# A minibinder at the strand edge of Pam3 gp18

An arginine stands on an exposed strand of the target, a cyanophage baseplate Pam3 plug gp18 domain-containing protein, offering both its backbone and its long, charged side chain to an 83-residue minibinder. The structures and binding outcomes described here are all computed predictions, and none has been measured.

Target sequence, possibly one domain of the protein: MEYYEISVPDRNDSVMRVNLDGTYYYLRVTWNAYGEFWMLSIYDADMQMKIGMAKLVPGAIWNFYYLNSNGPPGILGVQTDKERIGRQDFVDAVAHLYYLPAEQMGVQ

Starting binder: MRKFKPKDSSFEELDDNSKSLFKYIHKNSKEEQVIIILDGDYIYFELNGDYYYYDKEEKKIYDVDDEPVAYIDKDGEVVLIDN

In the starting model, V34, I36 and L38 on the binder's first strand pair backbone to backbone with target R17, V15 and D13. The binder's first helix lies against target Y24, Y26 and the loop from A45 to M47, and the binder loop preceding that helix reaches target R28 and Y43. Each design is made from the template, meaning the best design so far, and is compared with it. All replacements are in the binder.

## The surroundings of target R17

The first design combines H26->M in the helix with I35->L in the strand. Binder H26 hydrogen-bonds to target R17 and rests against R17, Y24 and A45, while I35 only grazes the target. Scored against the target, the variant shows a predicted loss in affinity, and the starting binder remains the template. No reliable pose emerges, possibly because methionine cannot reproduce the hydrogen bonding of the histidine ring, although the strand replacement may contribute.

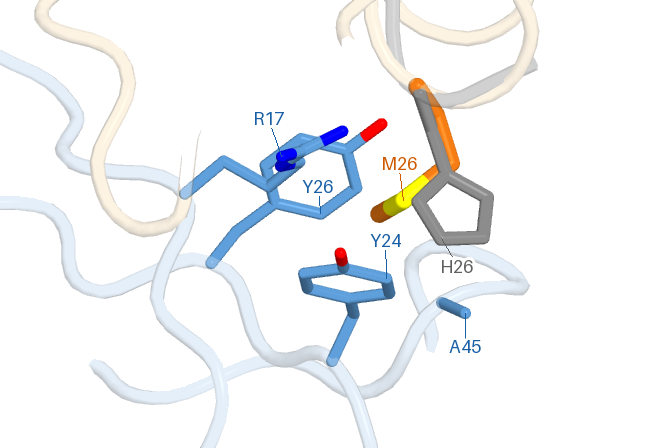
H26->M beside target R17, Y24, Y26 and A45, with the old side chain in gray, the new one in orange and target residues in blue. In every panel, a dashed line is a polar contact in that particular model; the text follows the consensus of the predictions, so the two can differ.

V34->T alters the strand residue that pairs with the backbone of target R17 and leans against it. With threonine in place, the binder is predicted to outperform the template by a wide margin, and it becomes the new template. Threonine keeps valine's contacts, while a backbone hydrogen bond between binder H26 and target R17 disappears, so the contacts do not explain the gain. A hydroxyl may suit the arginine's polar surroundings while preserving the branched shape that strands favor.

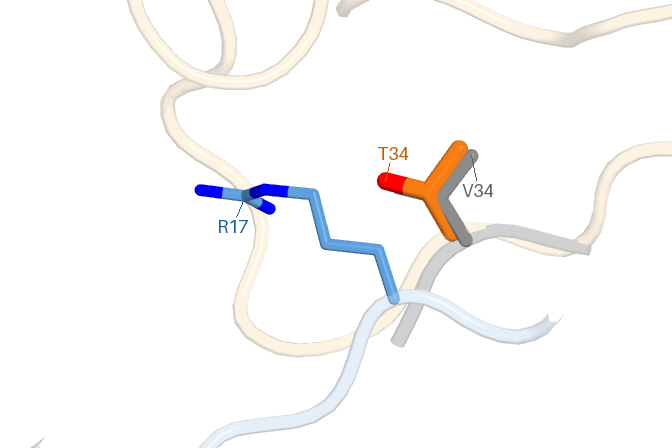
V34->T beside target R17.

R2->W changes a loop residue with no lasting target contact, and H26->W changes the histidine now touching target R17, Y24, Y26 and A45. Together they make predicted binding much weaker. The binder cannot be placed with confidence. Tryptophan may be too bulky for the histidine's niche, but its effect is not isolated.

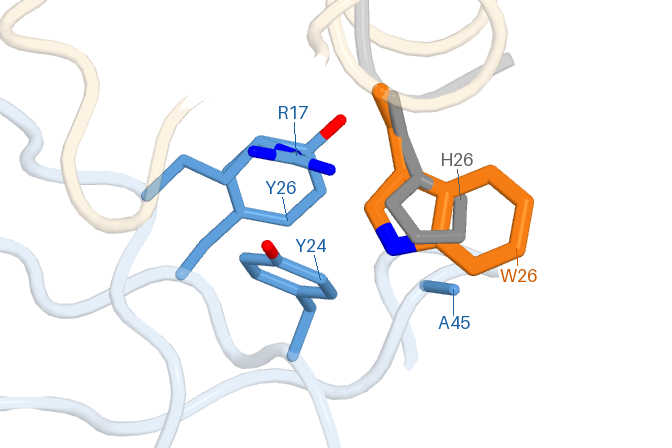
H26->W among target R17, Y24, Y26 and A45.

## The helix face and the paired strand

F22->L replaces a helix residue that lies against target V15, Y26 and M47 and makes a backbone hydrogen bond to Y26. The variant shows a large loss in computed affinity and yields no dependable pose. In this template, the smaller leucine probably covers that hydrophobic patch too sparsely.

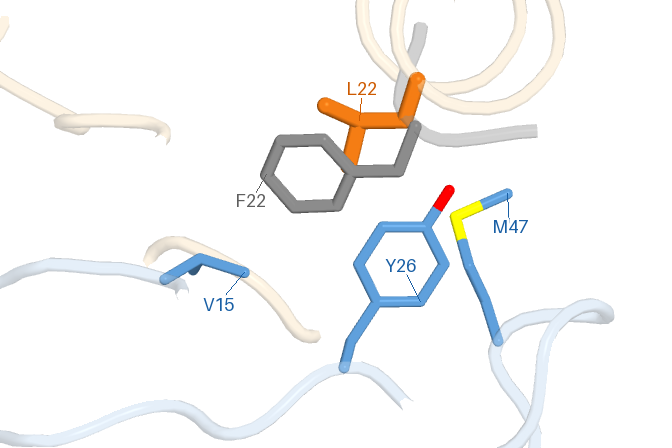
F22->L beside target V15, Y26 and M47.

The next design carries E31->W, Q33->M and I37->D. In the loop before the strand, binder E31 makes backbone hydrogen bonds to target R17 and Y24, and Q33 touches target V18; on the strand, I37 meets target P9 and R11. With these replacements, the binder is expected to fall far short of the template. Its placement is uncertain. The short, charged aspartate may forfeit nonpolar packing against the proline, or the altered loop may be responsible.

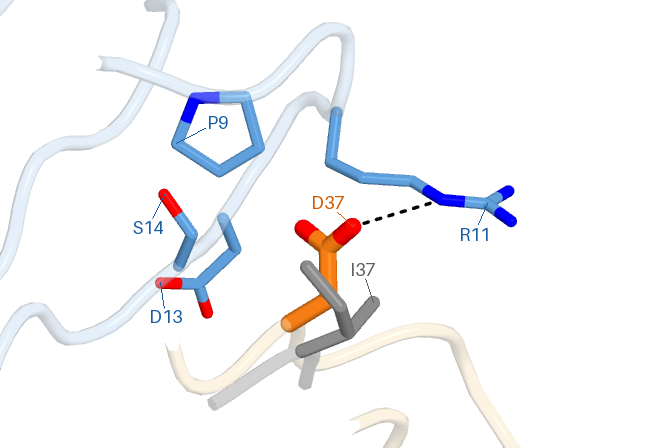
I37->D near target P9, R11, D13 and S14.

F22->I changes the helix contact with target V15, Y26 and M47, while L38->Y changes the strand residue lying against target D13, V15 and R28. The pair makes modelled binding much weaker, leaving no credible pose. Either could be at fault, since isoleucine branches close to the helix backbone and tyrosine needs more room than leucine.

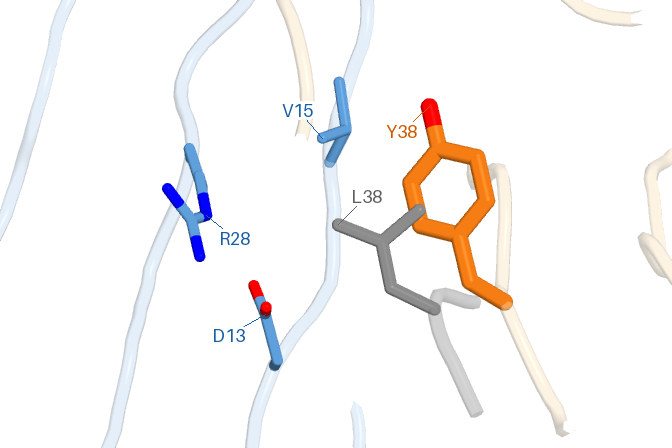
L38->Y beside target D13, V15 and R28.

## The flanking loops and the helix

E32->M replaces a loop glutamate that only brushes target R17, V18, N19 and Y24. Against the target, this variant registers a large predicted loss in affinity. Methionine gains packing and backbone pairing with target N19, but the pose shifts. Binder F11 picks up target V15, Y26 and Y43, while binder E12, L14 and K23 lose their respective contacts with target R28, Y43 and D46. The local gain apparently comes at the expense of the wider interface.

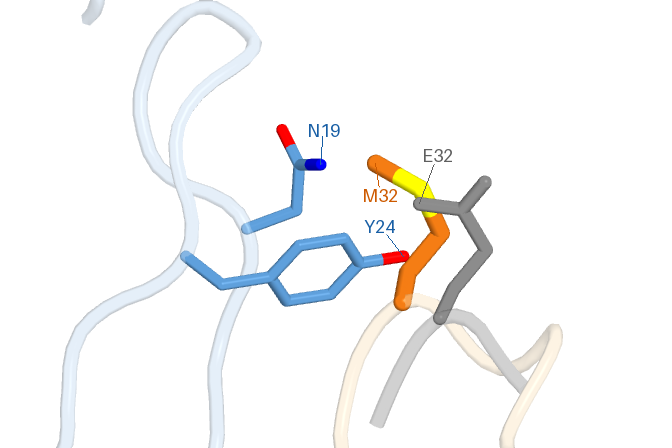
E32->M beside target N19 and Y24.

L14->A shortens a loop residue that rests on target Y43. With alanine in place, the binder is predicted to underperform the template severely. No bound arrangement is well defined, which suggests that leucine's reach to the tyrosine ring helps seat this loop.

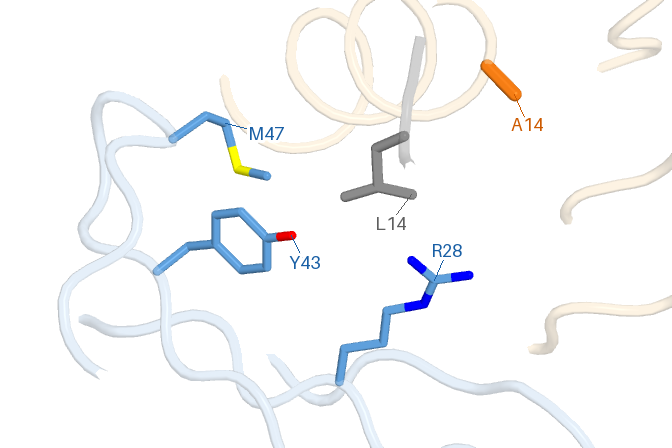
L14->A, overlaid on the template's pose, near target R28, Y43 and M47.

F4->M, E31->D and I35->S come together. Binder F4, in a loop, touches target F37 in this template, E31 makes backbone hydrogen bonds to target R17 and Y24, and I35 sits against target P9. The replacements make computed binding far weaker, and the pose is unresolved. Lost nonpolar packing is one plausible cause, as serine offers little of isoleucine's hydrophobic surface.

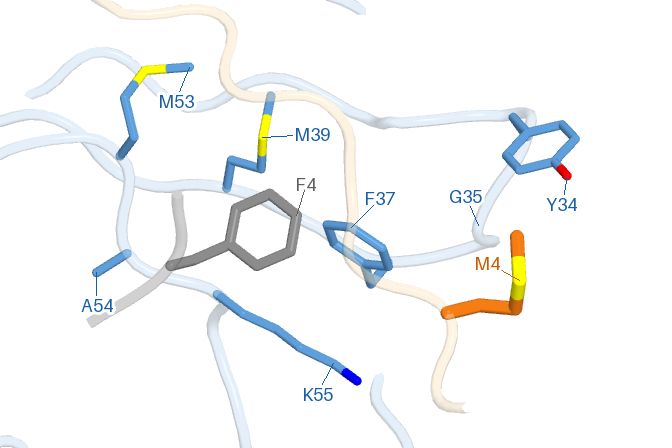
F4->M, overlaid on the template's pose, near target Y34, F37, M39 and M53.

F11->N changes a loop residue touching target T30, and K23->I changes a helix residue touching target D46 and M47. The variant shows a predicted gain in affinity, and both replacements join T34 in the template. Asparagine makes no persistent target contact, while isoleucine keeps lysine's partners. Isoleucine may suit the target methionine better, or asparagine may suit an exposed loop, but the credit cannot be divided.

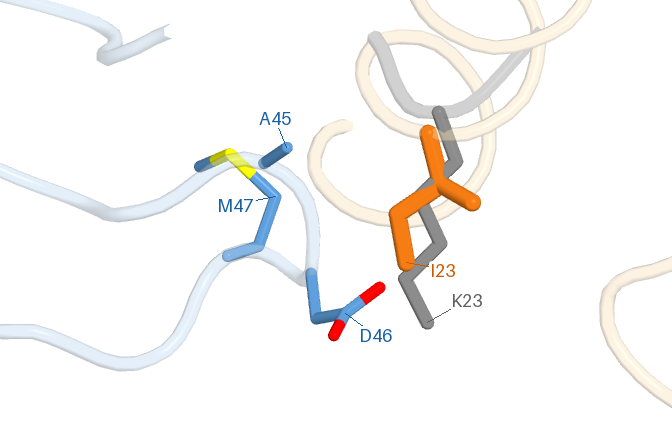
K23->I beside target A45, D46 and M47.

F22->Q and I36->R alter helix and strand residues that both contact target V15 and Y26, with binder F22 also reaching target M47. So modified, the binder is expected to perform far below the template. It has no trustworthy pose, probably because polar and charged groups are costly to bury against this hydrophobic surface.

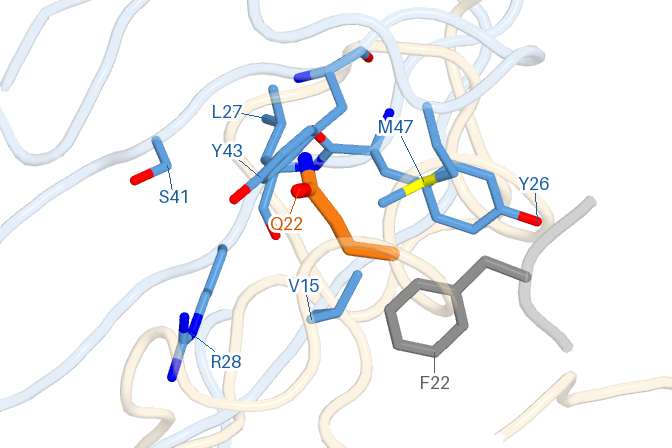
F22->Q, overlaid on the template's pose, near target V15, Y26, Y43 and M47.

D8->Y and S10->Q change loop residues without stable target contacts, and I25->Y changes a helix residue that skims target R17 and Y26. They make predicted binding much weaker, and the binder is not reliably placed. The sparse original contacts do not explain this, though the larger side chains might disturb the binder's own shape.

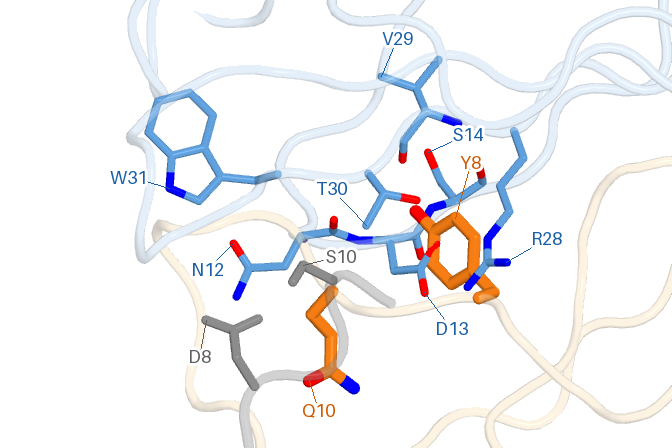
D8->Y and S10->Q, overlaid on the template's pose, near target D13, S14, R28 and T30.

## The strand beside target R11 and D13

D8->P and E13->D in the loop accompany L38->Y in the strand. Binder D8 has no regular partner, E13 grazes target R28, and L38 contacts target D13, V15 and R28. The variant shows a large loss in modelled affinity. Proline stays clear of the target, and the new aspartate hydrogen-bonds to target Y43. Binder Y38 keeps the strand pairing but loses the packing against target R28, which may matter, as may a loop stiffened by proline.

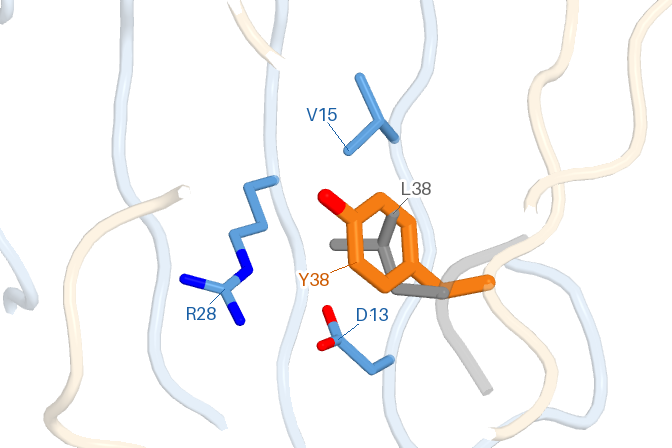
L38->Y with target D13, V15 and R28.

I37->E changes the strand contact with target P9 and R11, and L38->F changes the adjacent contact with target D13, V15 and R28. With both in place, the binder is predicted to underperform the template. Glutamate retains the packing, both it and binder D39 form salt bridges with target R11, and binder Q33 gains contact with target V18. Phenylalanine reaches target S14 but, like tyrosine, loses R28. Leucine may therefore fit better than a ring, and the added charge pairs do not appear to compensate.

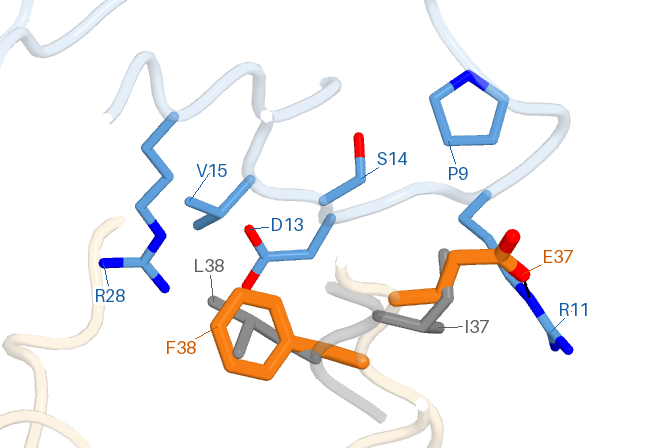
L38->F and I37->E beside target P9, R11, D13, S14, V15 and R28.

## The periphery and the patch around target M47

E13->K reverses a loop charge at the fringe of target R28, and F22->R puts a charge at the helix contact with target V15, Y26 and M47. They make computed binding far weaker, with no convincing pose. Burying arginine is probably unfavorable, and lysine may also be repelled by target R28.

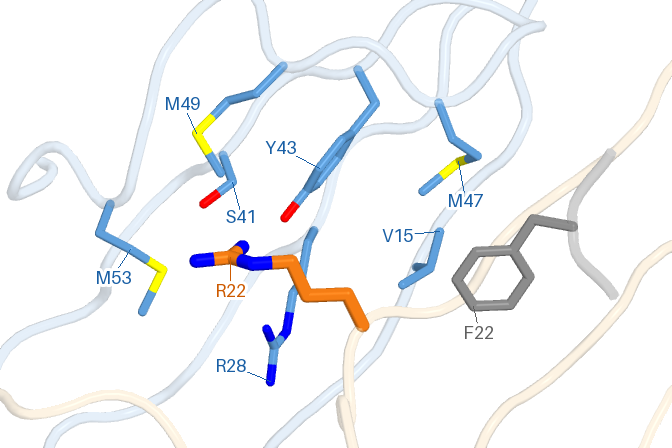
F22->R, overlaid on the template's pose, near target V15, R28, Y43 and M47.

D66->E lengthens a loop residue with no sustained target contact. The variant shows essentially no change in predicted affinity, and the template is retained. Glutamate likewise finds no partner, as is reasonable for a conservative change away from the interface.

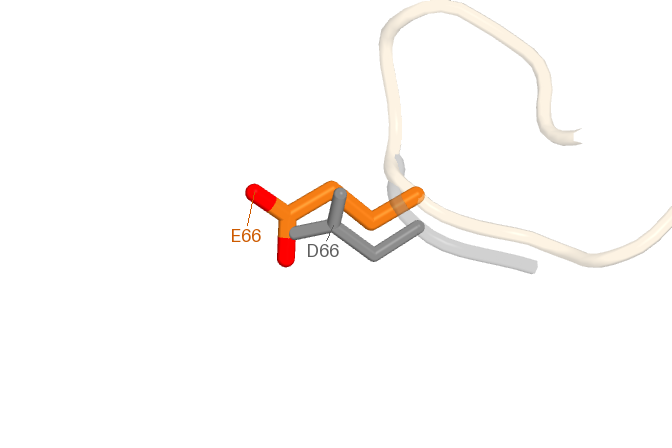
D66->E, with no target residue close enough to be drawn.

K19->R, F22->K and E31->K span the helix and the following loop. Binder K19 touches target M47, F22 covers target V15, Y26 and M47, and E31 makes a backbone hydrogen bond to target R17. With these replacements, the binder is expected to trail the template by a wide margin. Its position is indeterminate. Lysine at position 22 probably mismatches the nonpolar patch, and lysine at 31 may repel target R17.

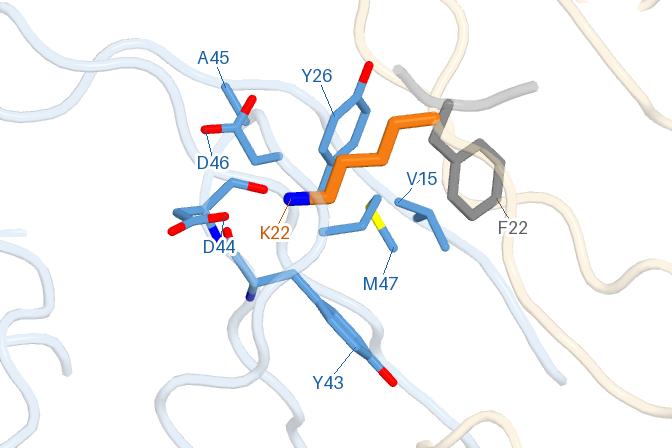
F22->K, overlaid on the template's pose, near target V15, Y26, Y43 and M47.

F4->S, F22->L and Q33->I are combined. Binder F4 has no consistent target contact in this template, F22 lies against target V15, Y26 and M47, and Q33 only brushes target R17. The replacements make predicted binding stronger, and all are carried forward.

Leucine keeps the contacts with target Y26 and M47 but loses V15, while serine stays free and isoleucine remains marginal. Elsewhere, binder E13 gains packing and a hydrogen bond with target Y43, and binder I35 reaches target M16. Because F22->L alone fares badly in an earlier template, its acceptance here probably depends on the accompanying replacements or the inherited N11 and I23.

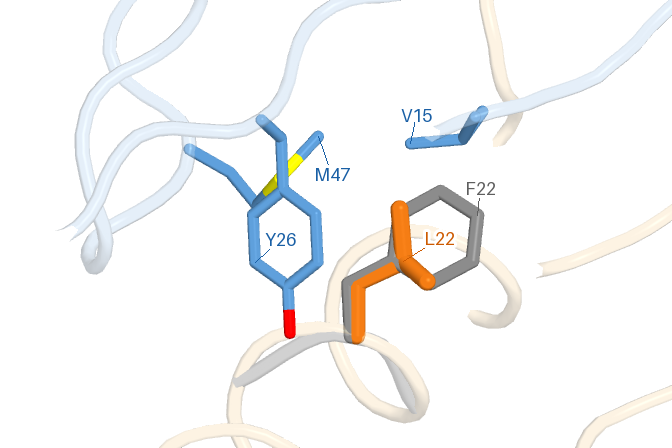
F22->L with target V15, Y26 and M47.

## The assembled interface

This last design is the best overall and is predicted to bind far better than the start. It carries F4->S, F11->N, F22->L, K23->I, Q33->I and V34->T, and its interface is modelled with confidence.

Final binder: MRKSKPKDSSNEELDDNSKSLLIYIHKNSKEEITIIILDGDYIYFELNGDYYYYDKEEKKIYDVDDEPVAYIDKDGEVVLIDN

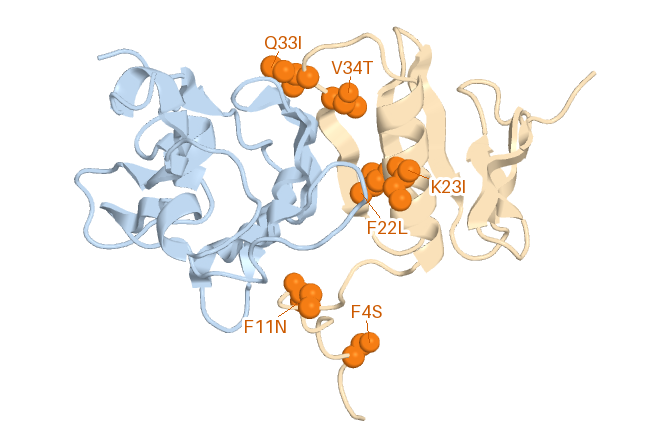
The final complex, with the target in pale blue, the binder in pale orange and side chains that differ from the start as orange spheres.

The predictions favor a binder strand whose positions 34, 36 and 38 pair with target R17, V15 and D13. Threonine at 34 is the only replacement with an isolated benefit. The best design keeps isoleucines at 35 to 37, leucine at 38 against target R28, and aspartate at 39 in a salt bridge with target R11.

On the helix, they favor nonpolar residues at 22 and 23 around target M47: phenylalanine or, depending on context, leucine at 22, and isoleucine at 23. Histidine at 26 combines a hydrogen bond to target R17 with packing against target Y24 and Y26. In the preceding loop, leucine at 14 supplies the reach to target Y43.

The predictions argue against alanine at 14 and methionine at 32, each tested alone. On the less direct evidence of combined replacements, they also disfavor polar or charged side chains at 22 and 36, acidic residues at 37, aromatic rings at 38 and removal of the histidine at 26.